Biochemist: The target is a YdhG-like domain-containing protein from Campylobacterota: MQYDLDMKGEFSDIFKKIRDILLSYPEIKELKNAKQTSYSDKYGVIIMMRPKGKHYVLAFGKGYKLADKYPVLGGSGKIVRHLYFKSADEVDEQLIRELIEESFVLGMEAYELKKLRCSLKVNYLKS

The starting binder is a 64-residue minibinder: DDSEEVARELRRRLDRLPNPNPLVGRARRRFFRFYLRRRRRGRASRALASAVFRAARRFAEEAR

Backbone model:
């Protein structure tokens, strides 16, 4: 599991620091696989952590919805955005907490929008 | 404390948003209760209040 490598690897101080922030939220569940360590709330994955080259990477599952407010987020994909770290001193706890909490709200918003859209579709068919 | 003022302002801003159908009212109450739960645990911030308001505004606009 990538978790076991990261706990003892060259980025272990970064991984542990961010992990402690994430696990301070009772809503978050930690999920492990061979590629990365993932963090989810009840609405889905919000953060994934893994090494990449000379950096430790924090990936945001709803990153495209965060990018306008948080231009520090990198990446050019349709959905995911990233933060890159070389040392634990670069870990900005306040920024990471804001991104986590924004991700919670985005998940809740998406859930409520899905319910709204289903309701509007039913009303349209009845009229 | 500052968190009470933030909560009052958030409530006031939410109350000014359009409410074109009952689902908007229900969702707005859920967004606000989400903020209040974090406030009770001492984890609410101005950033969270802003995120909640923006989510509620987008929801109300979608529901028009």
């Amino acid at each position: 599991m990538q978790y076991d490598l990261d706990m003892k690897g060259e980025f272990s101080d970064i991984f542990k620091k961010i992990r402690d922030i994430l696990l301070s939220y009772p809503e978050i569940k930690e999920l492990k696989n061979a590629k990365q360590t993932s963090y989810s709330d009840k609405y889905g994955v919000i953060i994934m952590m893994r090494p990449k080259g000379k950096h430790y990477v924090l990936a945001f599952g709803k990153g495209y919805k965060l990018a306008d407010k948080y231009p520090v987020l990198g990446g050019s994909g349709k959905i995911v955005r990233h933060l890159y770290f070389k040392s634990a001193d670069e870990v900005d706890e306040q920024l990471i907490r804001e991104l986590i909490e924004e991700s919670f709200v985005l998940g809740m918003e998406a859930y409520e929008l899905k319910k709204l859209r289903c309701s509007l579709k039913v009303n349209y068919l009845k009229s | 404390d500052d968190s009470e003022e933030v909560a009052r302002e958030l409530r006031r801003r939410l109350d000014r948003l359009p409410n074109p159908n009952p689902l908007v009212g229900r969702a707005r109450r859920r967004f606000f209760r989400f903020y209040l739960r974090r406030r009770r645990r001492g984890r609410a911030s101005r950033a969270l209040a802003s995120a909640v308001f923006r989510a509620a505004r987008r929801f109300a606009e979608e529901a028009r």

Where do they meet?

Structural biologist: Mainly along a target helix, where F104, V105, M108, L113 and L116 lie among glutamates, and at the target loop Y25 to E27. The binder lays its second and third helices across this site. All structures and binding outcomes here are computed, not measured.

Biochemist: What does R to Y at binder position 58 do?

Structural biologist: It is expected to hurt. R58, on the third helix, forms a salt bridge with target E109. Tyrosine rests against E109 and L113 instead, which probably cannot make up for the lost charge pairing.

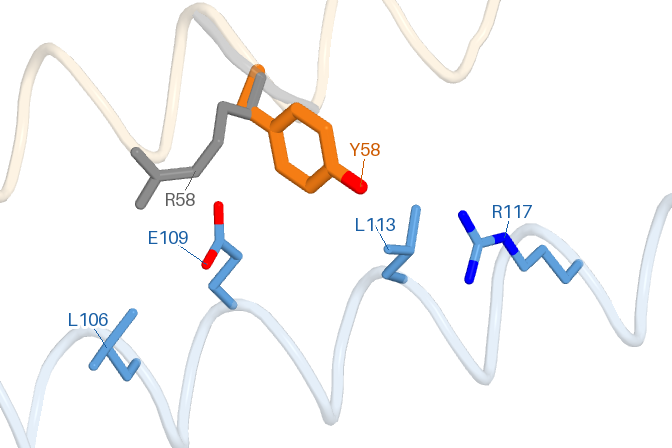
R to Y at position 58 near target E109 and L113, with the old side chain gray, the new one orange and target residues blue. Here and below, any dashes link polar atoms that lie close in one sampled model; only those that persist from model to model count as bonds in the text.

Biochemist: And L to E at position 23, with R to M at position 38?

Structural biologist: The modelled interaction gets stronger. Both sit on the second helix. E23 keeps leucine's contact with target L116 and adds a hydrogen bond to S119. M38 gives up a salt bridge to target E27 but lies against Y25 as well as F104, aromatic partners that suit a flexible, nonpolar chain. Either swap could be responsible, and both enter the running best.

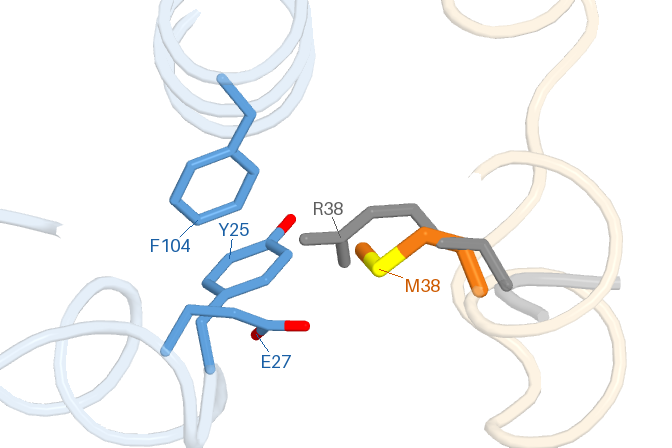
R to M at position 38, beside target Y25, E27 and F104.

Biochemist: What about A to S at both positions 47 and 63?

Structural biologist: Predicted binding is about the same. On the third helix, A47 touches target E98, whereas S47 hydrogen-bonds to K69, Y70 and E102. Either residue at 63 meets target L116. The new bonds may merely replace bonds to water. Both alanines stay.

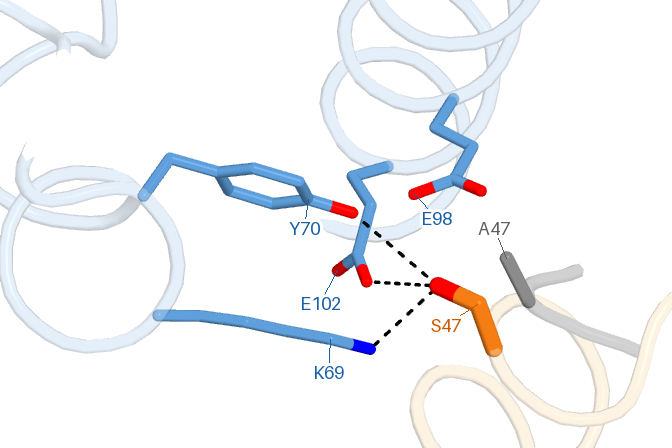
A to S at position 47, with target K69, Y70, E98 and E102.

Biochemist: Take F to D at position 31, plus L to V at position 48.

Structural biologist: That variant is a far poorer predicted binder, with no reliable placement on the target. F31, on the second helix, covers target M108 and E109, while L48, on the third, touches E101. Putting aspartate against a greasy, acidic surface is a plausible cause, though valine may contribute.

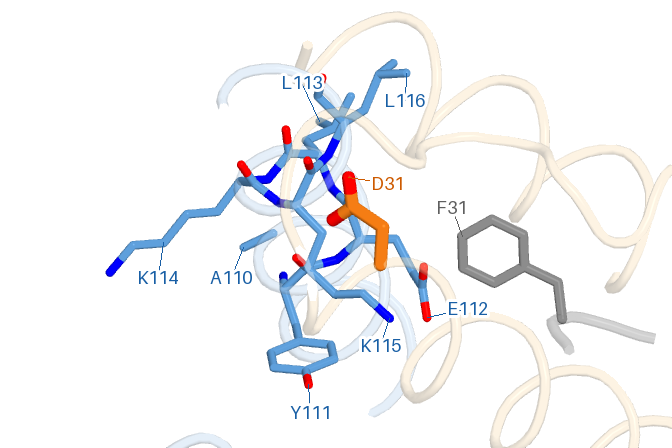
F to D at position 31, overlaid on the earlier design's pose, with target A110 through L116.

Biochemist: How does E to Y at position 62 fare?

Structural biologist: The prediction hardly moves. Near the third helix's end, E62 touches target L113 and forms a salt bridge with R117. Tyrosine keeps the L113 contact and hydrogen-bonds to R117, apparently an even trade. E62 stays.

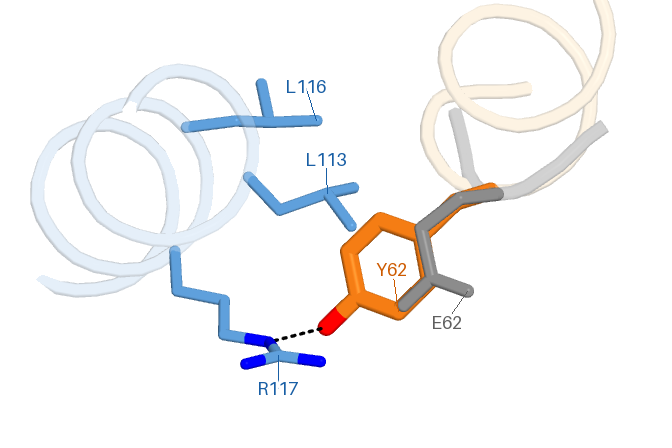
E to Y at position 62, near target L113, L116 and R117.

Biochemist: And F to I at position 59?

Structural biologist: This is expected to be a much stronger binder, and it becomes the running best. F59, on the third helix, contacts target E112, L113 and L116. Isoleucine keeps only E112 and L113, while binder E62 settles against target R117. Perhaps the smaller side chain lets the helix seat better, but the contacts alone don't explain so large a gain.

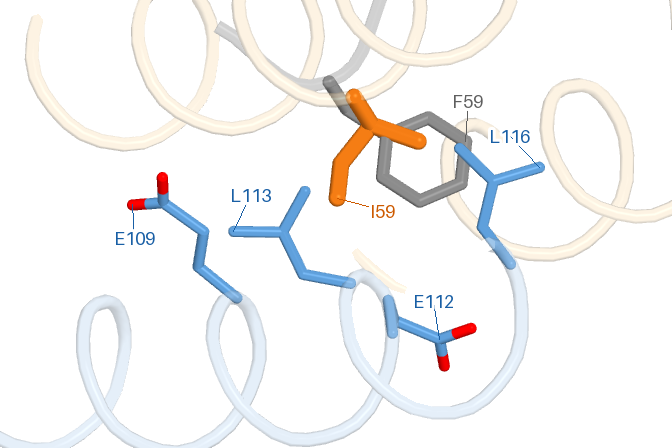
F to I at position 59, among target E109, E112, L113 and L116.

Biochemist: What about F to R at position 34, with A to Q at position 55?

Structural biologist: The predicted effect is strongly negative, and the variant has no dependable pose. F34, on the second helix, covers target F104, V105 and M108, and A55, on the third, sits against E109. Arginine may be too polar for that patch, or glutamine too bulky for alanine's space.

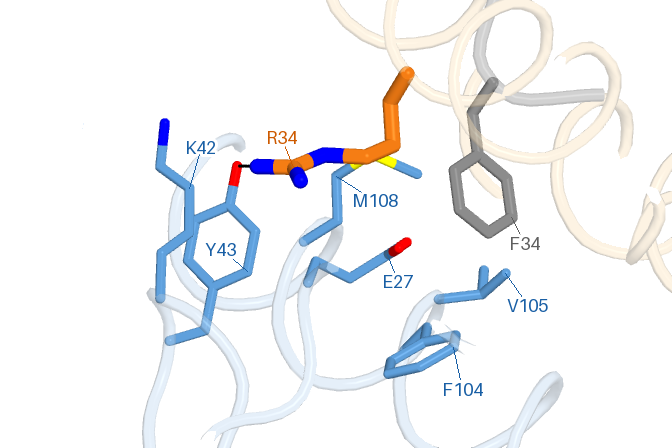
F to R at position 34, near target F104, V105 and M108.

Biochemist: Consider R to V at position 26, with F to E at position 31.

Structural biologist: These are expected to hurt badly, and the docking becomes uncertain. Valine removes the second helix's salt bridge from R26 to target E112. Glutamate replaces a ring touching target V105, M108, E109 and E112. Both variants with an acid at 31 fare very poorly, suggesting repulsion and lost packing, although each carries another swap.

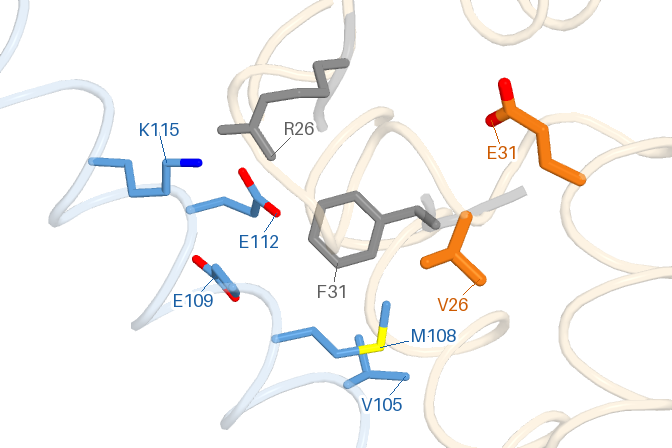
R to V at position 26 and F to E at position 31, overlaid on the earlier design's pose, with target V105, M108, E109, E112 and K115.

Biochemist: What happens with M to R at position 38 and E to L at position 62?

Structural biologist: The modelled interaction gets much weaker. R38 regains target E27 but loses Y25, and binder R37 loses its own bridge to E27. L62 keeps target L113 but gives up L116 and the R117 salt bridge. This fits a preference for methionine at 38 and a hydrogen-bonding group at 62, without separating the two.

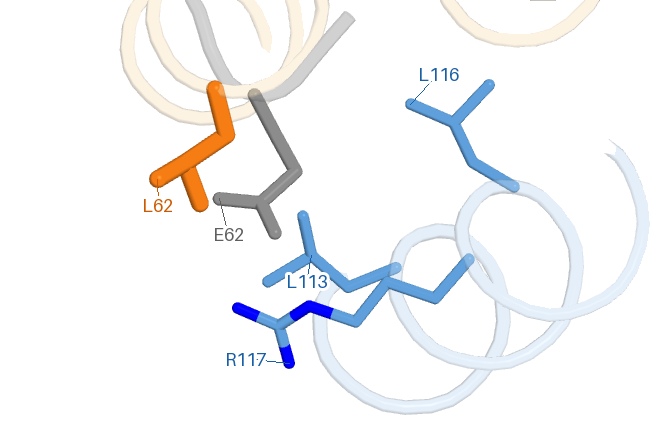
E to L at position 62, with target L113, L116 and R117.

Biochemist: And A to L at position 55?

Structural biologist: It makes a poorer predicted binder. Leucine reaches beyond target E109 to V105 and M108, but binder A27 loses touch with target E112. The extra bulk may nudge the helices out of position.

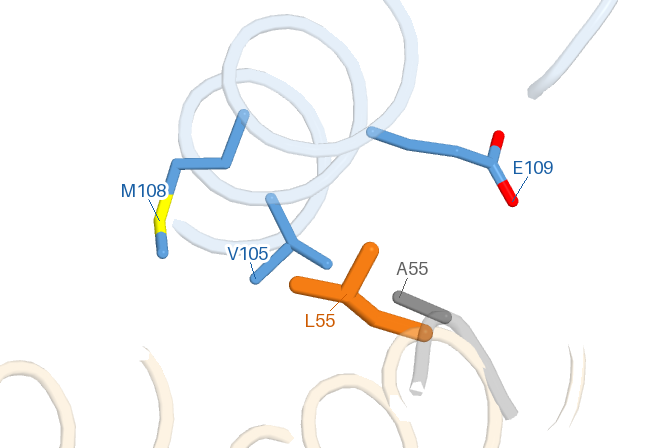
A to L at position 55, against target V105, M108 and E109.

Biochemist: What does R to Q at position 64 do?

Structural biologist: Predicted binding is essentially unchanged. Neither side chain at the binder's tail holds a steady target contact, which probably explains it. R64 stays.

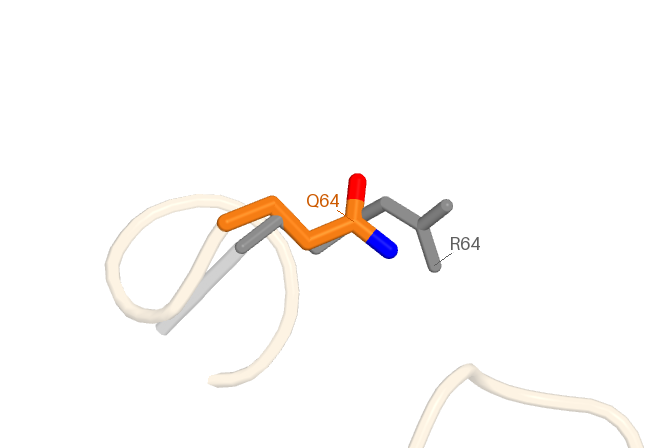
R to Q at position 64, with no target residue close enough to draw.

Biochemist: How about R to K at position 37, with L to G at position 48?

Structural biologist: The predicted effect is negative. Lysine preserves the second helix's salt bridge to target E27. L48 only grazes target E101 and V105, and glycine loses even that. I suspect glycine loosens the third helix, though neither swap appears alone.

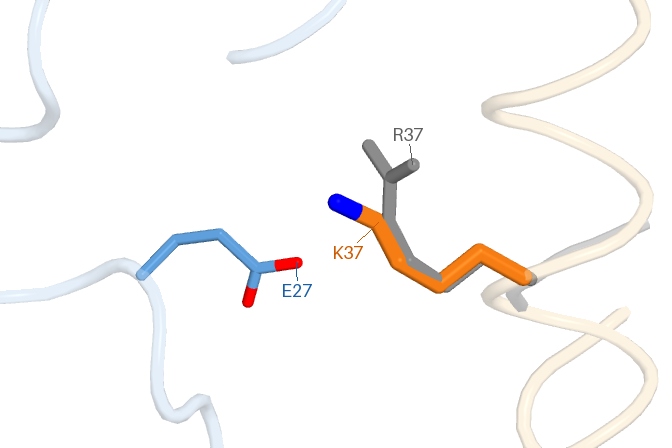
R to K at position 37, beside target E27.

Biochemist: And P to I at position 20, with A to R at position 27?

Structural biologist: This variant is expected to be a weaker binder. Position 20 lies in a loop and has no lasting target contact either way. On the second helix, A27 touches target E112, while arginine adds a salt bridge there and reaches K115 and L116. However, binder R37 loses its bridge to target E27. Crowding or a floppier loop might outweigh the new contacts.

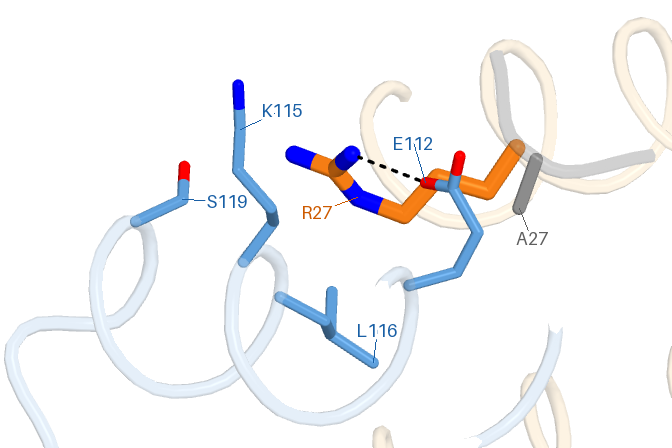
A to R at position 27, near target E112, K115, L116 and S119.

Biochemist: What about F to Q at position 34, with A to G at position 51?

Structural biologist: A far poorer predicted binder results. Q34 hydrogen-bonds to target E27 and keeps M108, but leaves F104 and V105. On the third helix, A51 rests on target V105, which glycine only brushes. Lost nonpolar packing probably matters, as it may with arginine at 34, but glycine could also destabilize the helix.

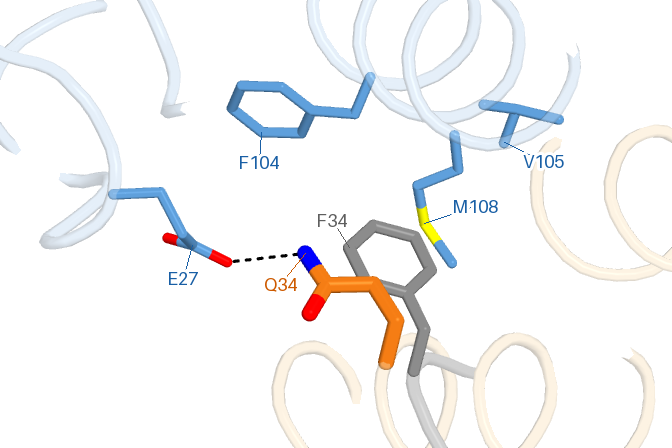
F to Q at position 34, with target E27, F104, V105 and M108.

Biochemist: Does V to I at position 52 change anything?

Structural biologist: The modelled interaction holds about level. This third-helix residue goes from skimming target V105 to lying against it, while binder F34 loses V105 and F31 loses E112. The changes may cancel, and V52 stays.

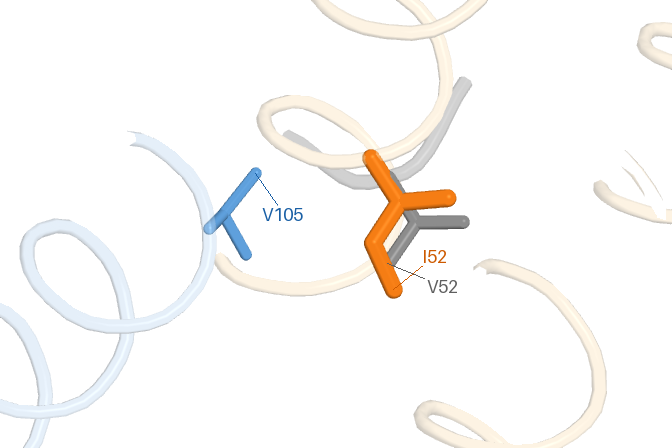
V to I at position 52, beside target V105.

Biochemist: And R to T at position 41?

Structural biologist: That swap is expected to hurt. At the second helix's end, R41 leans on target P26 and forms a salt bridge with E27. Threonine, short and uncharged, holds neither, which likely explains the decline.

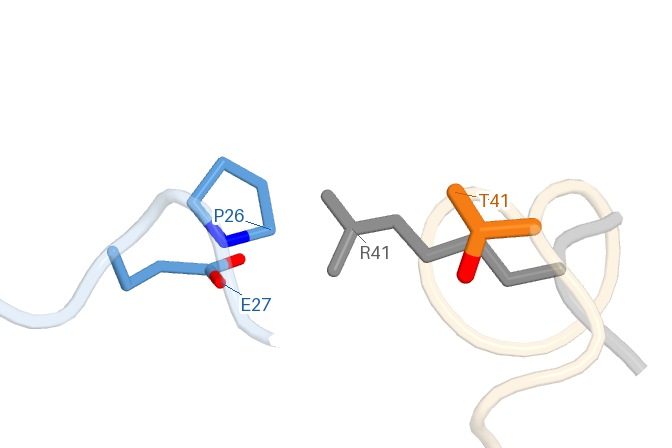
R to T at position 41, near target P26 and E27.

Biochemist: Which design comes out best overall?

Structural biologist: The one carrying L to E at position 23, R to M at position 38 and F to I at position 59. It is a far better predicted binder than the start, with a confidently modelled interface: DDSEEVARELRRRLDRLPNPNPEVGRARRRFFRFYLRMRRRGRASRALASAVFRAARRIAEEAR

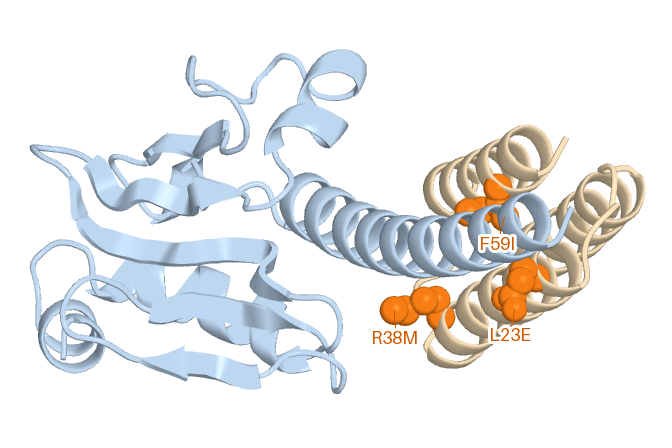
The whole final complex, with the target pale blue, the binder pale orange and side chains that differ from the start as orange spheres.

Biochemist: So what does this target want from a binder?

Structural biologist: The predictions favor a nonpolar center, with binder F31 and F34 over target V105, M108 and F104, and M38 beside Y25, though that evidence comes from paired swaps. Isoleucine over phenylalanine at 59 is the clearest single gain. Around the center, they favor arginines at 41 and 58, facing target E27 and E109, and probably a residue at 62 that can hydrogen-bond to target R117. They argue against bulk at 55 and, less certainly, against acids at 31, polar residues at 34 and glycines in the third helix. Extra contacts alone often bring no predicted benefit.